Designing a minibinder against a carboxymuconolactone decarboxylase-like protein

The target is a bacterial carboxymuconolactone decarboxylase-like domain-containing protein.

Target sequence: MMNLEILKTVEKKYLLSLICAAAVLRLDDNLEELILLAKRKRIPNKKLYEALLQNYLFAGYPSAIISLKILNKLVRFTAKDSIDDMNLYHFRKRGEKNCKAIYGNKYDKLIANVNSFSPELAGWLVLEGYGKVLGRKGLSLKERELCIVSILTALKFEDQLYSHINGAIRVGASVKEIEEVIKNLSLLGKKSLTGFGKKVLEKYIKSKGA

Starting binder: SLSIEERDARTLELMGMMRAALAAGDVDAATDNMVQILDVWNGGDDDDDDDDDDAGRPPTISAQIDVLLAQLFEQMR

The predicted pose of the binder on its target:
Amino acid sequence: MMNLEILKTVEKKYLLSLICAAAVLRLDDNLEELILLAKRKRIPNKKLYEALLQNYLFAGYPSAIISLKILNKLVRFTAKDSIDDMNLYHFRKRGEKNCKAIYGNKYDKLIANVNSFSPELAGWLVLEGYGKVLGRKGLSLKERELCIVSILTALKFEDQLYSHINGAIRVGASVKEIEEVIKNLSLLGKKSLTGFGKKVLEKYIKSKGA
Amino acid sequence: SLSIEERDARTLELMGMMRAALAAGDVDAATDNMVQILDVWNGGDDDDDDDDDDAGRPPTISAQIDVLLAQLFEQMR
């Protein structure tokens, strides 16, 4: 069970990823506690908004609506502070740039694979996922990737987690930071998730270190 | 924007309201009071990402905030 003294031991930079996990798991009491703690530690309101907004890519609109309503009760935030008025051309260019940063030389193969069973999803991943949403200002790609590692661990998406561990490292995260993101999920009472995440990270490290 | 004295006075007022809400078991009111307390010191500046978790608050104010936050978390459960 989380209490304030244990929660205060979480480094400020790992609170967003933990918040994202609580949100996609529908641990709404923990989500409220963590948002209040993040506000107590002076995490900017815009970072909280951006972290919870992107969750719809992973857990869908209903989950994101619940999380953003909770945020709106706890953090005074106006929509005009985060308006992103970009068109589809700019979303596509931004998405291609971000995909290459995260996936590197594996980008073409990953998109071709998705295209082989869903051309629409292959296009939407680039345009909407990496262009419209993950390309927004307010969180760096590193911050976004650490949040995504937390989300994918929480949802137990093994192959996607492996890919985003690699992506997080490519955009500047360390193995230690990824370990901390995964370890902190134990604070939500989800020790099986930390075991899952640790095994995927170990698999990744073995594949790169051997 | 509020002076330091005005922020102190507003914080103490909100803390009194929050203690009353907690005594009544009114978690929603206590939560609203805590949000307002934190807003007194944090303001709307989203660019400040330094390590000063206390936002320049006097240490006694920060300690009292942490006591009230812990009490709120206990009632949320």

All structures and outcomes here are computed predictions that no experiment has checked.

The first mutant changes binder aspartates 39 and 54 to leucine and arginine 57 to valine. In the starting design, our initial reference, Asp39 forms salt bridges with target Lys39 and Arg76, Asp54 pairs with target Arg40, and Arg57 sits near that same positive charge. The binding prediction is a loss. None of the replacements holds a contact, so losing the salt bridges probably outweighs any relief from repulsion.

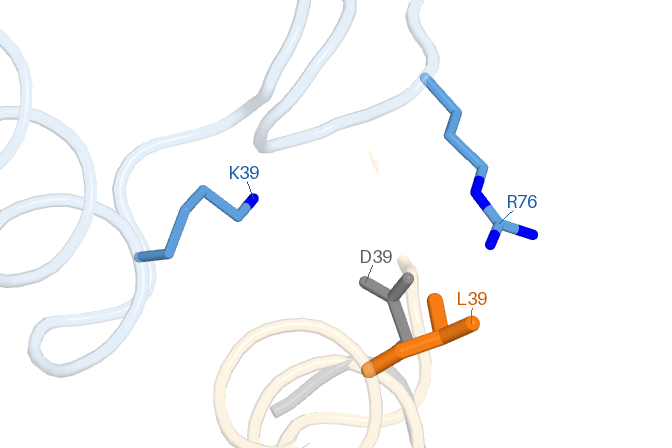
Binder aspartate 39 (gray) to leucine (orange), with target Lys39 and Arg76 (blue). Here and below, any dashes link polar atoms that lie close in one sampled model; only those that persist from model to model count as bonds in the text.

Next come leucine 38 to alanine, aspartate 39 to glycine and aspartate 52 to leucine. In binder helix 2, Leu38 rests against target Lys39 and Arg40 beside the Asp39 bridges, while the backbone of loop Asp52 hydrogen-bonds to target Arg42. This mutant should bind much less avidly than the reference. It cannot be placed reliably; lost packing and a glycine-loosened helix are plausible causes.

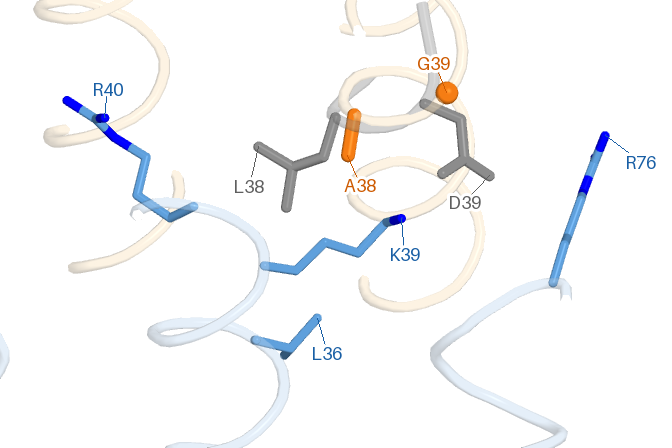
Leucine 38 to alanine and aspartate 39 to glycine, overlaid on the reference pose, with target Leu36, Lys39, Arg40 and Arg76.

Another mutant takes the salt-bridging aspartate 39 to proline, aspartate 53 to glutamate and isoleucine 65 to valine. Loop Asp53 pairs with target Lys41 and bonds to Arg40, which Ile65 in binder helix 3 only grazes. The changes seem to hurt predicted binding. Pro39 loses the bridges and may distort its helix, while Glu53 lies against target Arg42 instead of pairing with Lys41.

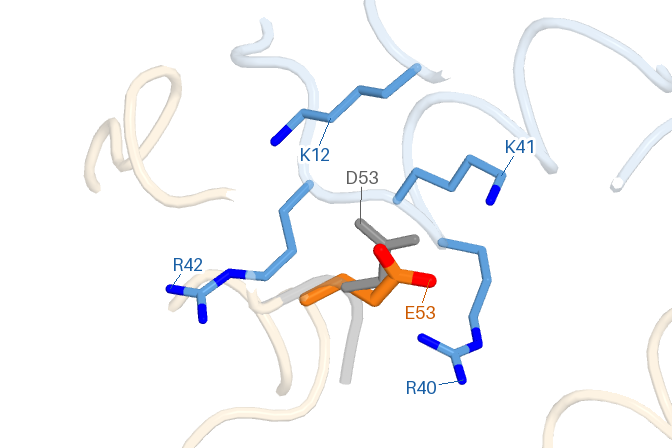
Aspartate 53 to glutamate, with target Lys12, Arg40, Lys41 and Arg42.

Valine 35 to phenylalanine comes with arginine 57 to alanine and leucine 72 to tyrosine. The original residues respectively pack against target Leu74, approach Arg40 and brush Leu36. The computed result is a large loss. No dependable pose emerges, though aromatic rings may be too bulky for these helical sites.

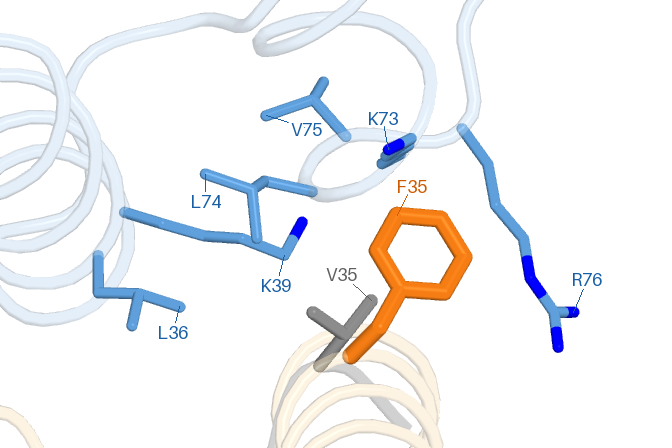
Valine 35 to phenylalanine, overlaid on the reference pose, with target Leu36, Lys39 and Lys73 through Arg76.

The next combination is valine 35 to tyrosine, aspartate 53 to tyrosine and aspartate 66 to valine. Val35 meets target Leu74, Asp53 pairs with target Lys41, and Asp66 on helix 3 bridges target Lys8 and Arg40. Binding is expected to be far weaker than the reference's. The placement is uncertain, but removing acids that face a basic surface is a likely cost.

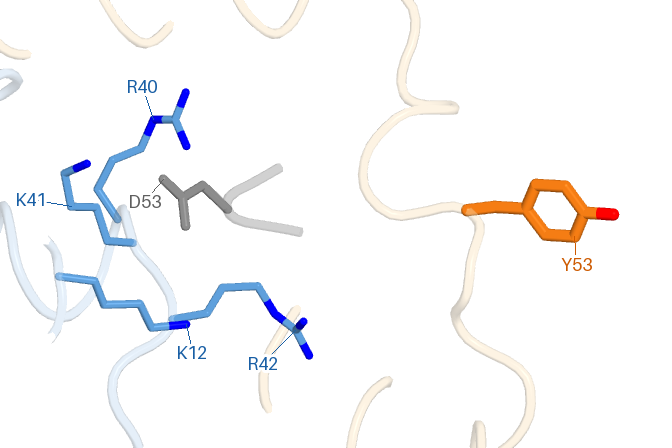
Aspartate 53 to tyrosine, overlaid on the reference pose, with target Lys12, Arg40, Lys41 and Arg42.

Alanine 55 to serine is tried with leucine 72 to aspartate and phenylalanine 73 to tyrosine. Loop Ala55 touches target Arg42, Leu72 skims target Leu36, and Phe73 nestles among target Leu4, Leu7, Glu33 and Leu36. In the model, this hurts badly. The binder adopts a different pose in which none of the new residues keeps a contact. Added polarity probably suits the leucine patch poorly.

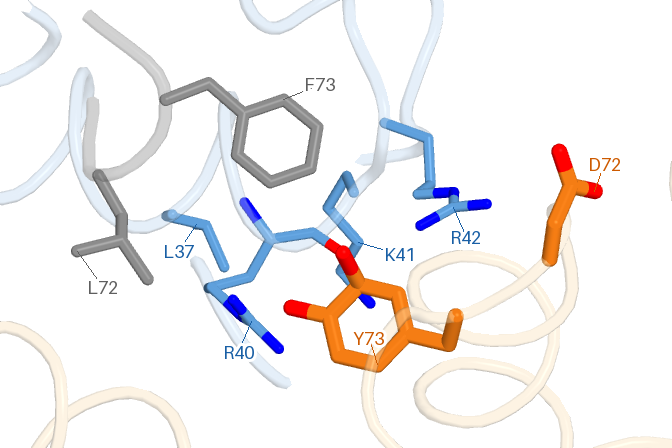
Phenylalanine 73 to tyrosine and leucine 72 to aspartate, with the old binder overlaid on the new pose, beside target Leu37, Arg40, Lys41 and Arg42.

Within the binder's loop, a mutant changes aspartate 45 to asparagine, aspartate 48 to leucine and aspartate 50 to valine. Asp45 has no stable partner, while Asp48 and Asp50 both pair with target Arg42. The prediction is a gain, and this becomes the reference. Val50 packs against target Arg42 and retains a backbone bond to Lys12; binder Leu48 makes only glancing contact, and binder Asn45 nothing lasting. Binder Asn42 also gains packing on target Arg42, and binder Asp46 bonds to target Asn45. Thinning the crowded negative charges may let the loop settle better.

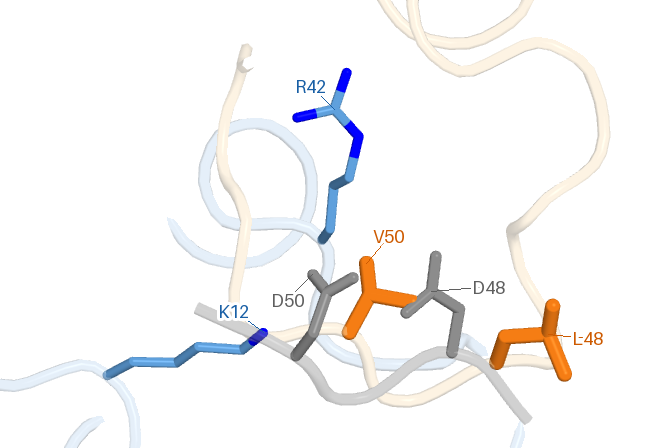
Aspartate 50 to valine and aspartate 48 to leucine, with target Lys12 and Arg42.

On that background come aspartates 46 and 53 to proline and serine 62 to alanine. Asp46 hydrogen-bonds to target Asn45, the Asp53 backbone to target Arg42, and Ser62 on helix 3 to target Arg40. This mutant should bind more avidly than the reference, and it takes over that role. Pro46 and Ala62 preserve their backbone bonds, and Pro53 lies against target Lys41 and Arg42. New hydrogen bonds link binder Asn45 to target Arg42 and binder Asp47 to the backbone of target Lys46. The prolines may hold the loop in a useful shape, although no mutation is tested alone.

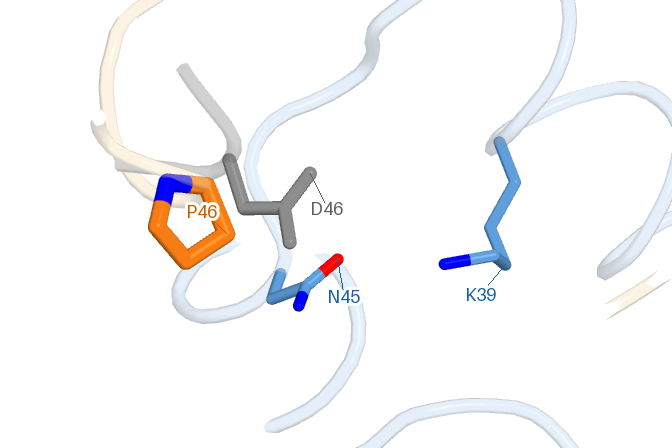
Aspartate 46 to proline, with target Lys39 and Asn45.

Valine 35 to glutamine is then combined with aspartate 66 to glutamate and leucine 72 to arginine. These alter, respectively, the packing on target Leu74, the bridges to Lys8 and Arg40, and a light touch on Leu36. The changes appear very damaging to modelled binding. Without a trustworthy pose the cause is unclear, but keeping the charge at binder position 66 is not enough here.

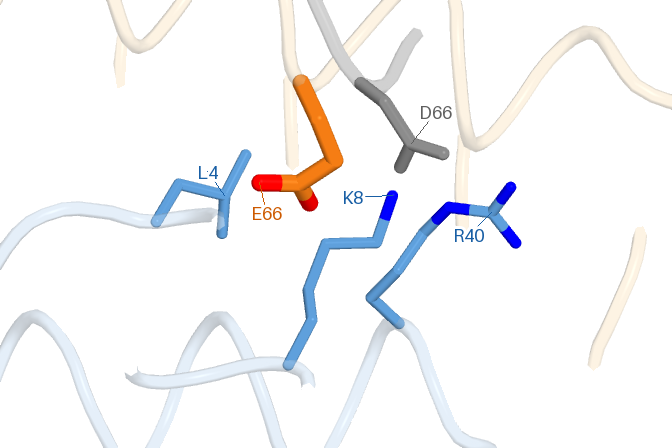
Aspartate 66 to glutamate, overlaid on the reference pose, with target Leu4, Lys8 and Arg40.

The following mutant changes leucine 38 to glutamine, proline 46 to serine and proline 53 to valine. Leu38 leans on target Lys39 and Arg40, Pro46 on target Asn45, and Pro53 on target Lys41 and Arg42. The predicted effect is a loss. Those contacts all survive, and Gln38 even adds a hydrogen bond to the backbone of target Leu36, so contacts do not explain the result. A floppier loop or the cost of burying an amide might.

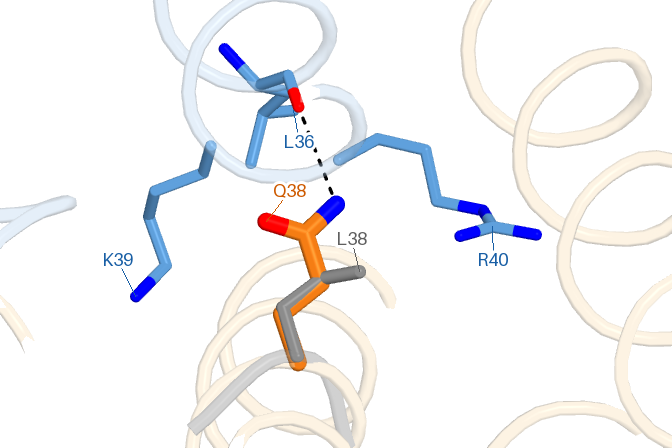
Leucine 38 to glutamine, with target Leu36, Lys39 and Arg40.

Next are aspartate 49 to asparagine, isoleucine 65 to arginine and alanine 70 to leucine. Loop Asp49 bridges target Lys12 and Lys47 and touches Pro44, Ile65 grazes target Arg40, and Ala70 sits against target Leu4. This binder should hold far less tightly than the reference. Its position is unresolved; lost salt bridges, repulsion from target Arg40 and crowding at Leu4 could each contribute.

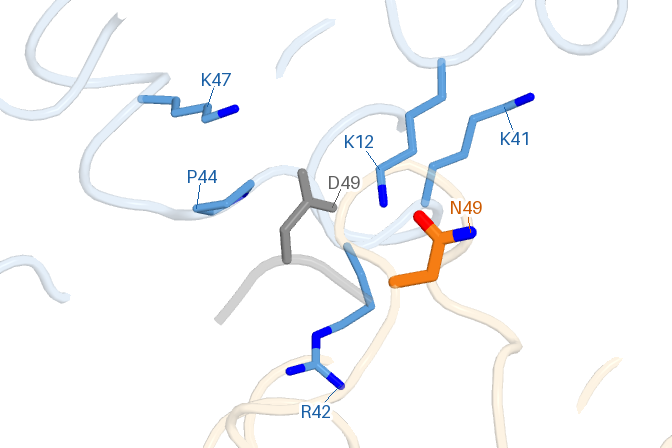
Aspartate 49 to asparagine, overlaid on the reference pose, with target Lys12, Lys41, Arg42, Pro44 and Lys47.

Another mutant returns proline 46, valine 50 and proline 53 to aspartate. Between them, these residues pack against target Asn45, Arg42 and Lys41. The reversal seems to hurt predicted binding. Asp50 regains its salt bridge with target Arg42, but binder residues 45 to 47 lose their hydrogen bonds to the target. Loop shape apparently matters more here than extra charge.

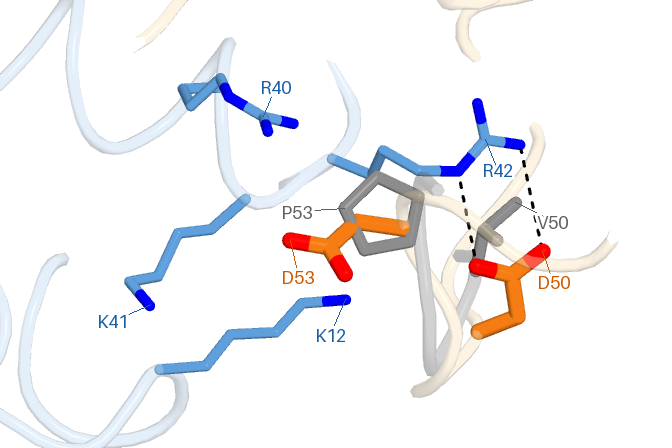
Valine 50 and proline 53 to aspartate, with target Lys12, Arg40, Lys41 and Arg42.

Aspartate 39 to proline now accompanies leucine 69 to phenylalanine and phenylalanine 73 to histidine. Asp39 pairs with target Lys39, Leu69 covers target Leu4, Leu36 and Arg40, and Phe73 shares that leucine patch. The forecast for binding is a large loss. No convincing arrangement is found, perhaps because helix 2 and the hydrophobic face of helix 3 are disturbed together.

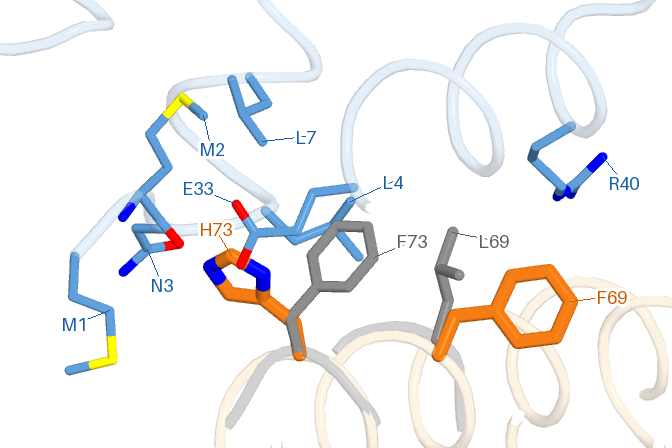
Phenylalanine 73 to histidine and leucine 69 to phenylalanine, overlaid on the reference pose, with target residues including Leu4, Leu7, Glu33 and Arg40.

Phenylalanine 73 to histidine is also tried with alanine 62 to lysine and glutamate 74 to tyrosine. Phe73 covers the target's leucines, the Ala62 backbone bonds to target Arg40, and Glu74 has no regular partner. Much weaker binding than the reference's is expected. His73 keeps only target Glu33, and Lys62 loses the backbone bond. Lost hydrophobic packing is a likely cause, possibly compounded by a positive charge near target Arg40.

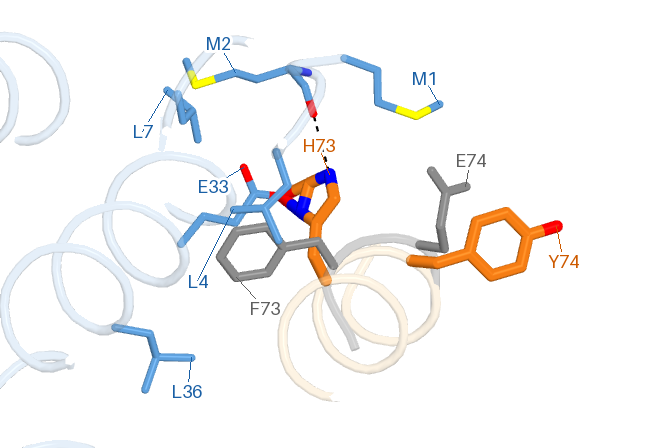
Phenylalanine 73 to histidine and glutamate 74 to tyrosine, with target Met1, Met2, Leu4, Leu7, Glu33 and Leu36.

Aspartate 47 to threonine comes with aspartate 54 to alanine and glutamate 74 to aspartate. Asp47 bonds to the backbone of target Lys46, Asp54 pairs with target Arg40, and Glu74 makes no lasting contact. The changes look very harmful in the prediction. Both interactions vanish, as do the backbone bonds of binder Asn45 and Pro46 and the bridge from Asp49 to target Lys12. One or both of the replaced aspartates may anchor the wider loop.

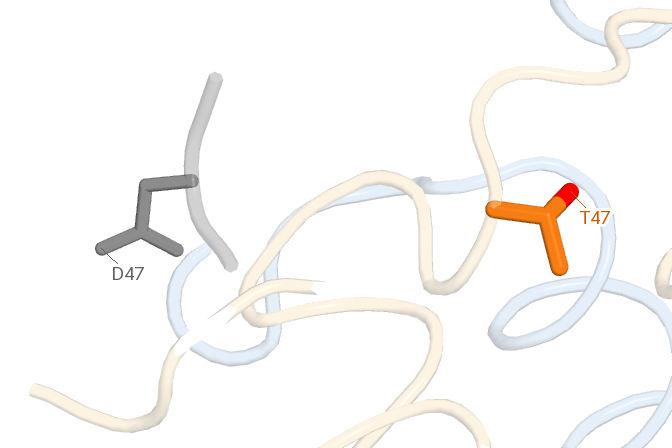
Aspartate 47 to threonine, with the old binder overlaid on the new pose.

The best design overall carries Asn45, Pro46, Leu48, Val50, Pro53 and Ala62. It is predicted to bind far better than the start, with a confidently modelled interface.

Final binder: SLSIEERDARTLELMGMMRAALAAGDVDAATDNMVQILDVWNGGNPDLDVDDPDAGRPPTIAAQIDVLLAQLFEQMR

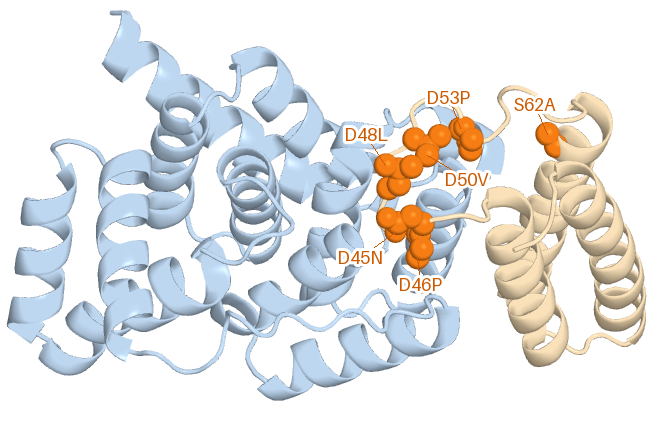
The final complex, with the target pale blue, the binder pale orange and side chains that differ from the start as orange spheres.

The predictions favor a binder that covers the target's leucines with well-fitted hydrophobic side chains: Leu69, Ala70 and Phe73 on the patch formed by target Leu4, Leu7 and Leu36, and Val35 on target Leu74. Binder Leu38 adds packing along target Lys39 and Arg40. Around these, they favor aspartates at binder positions 39, 49, 54 and 66 to meet target lysines and Arg40, Asp47 for the backbone of target Lys46, and Arg77 opposite target Glu33.

Elsewhere in the loop they favor less charge, with prolines at 46 and 53 and valine at 50 packing along target Lys41, Arg42 and Asn45. Because the mutations come in groups, individual blame is tentative, but the predictions argue against removing the anchoring acids, putting proline or glycine at binder position 39, or making the hydrophobic contacts on the helices bulkier or more polar.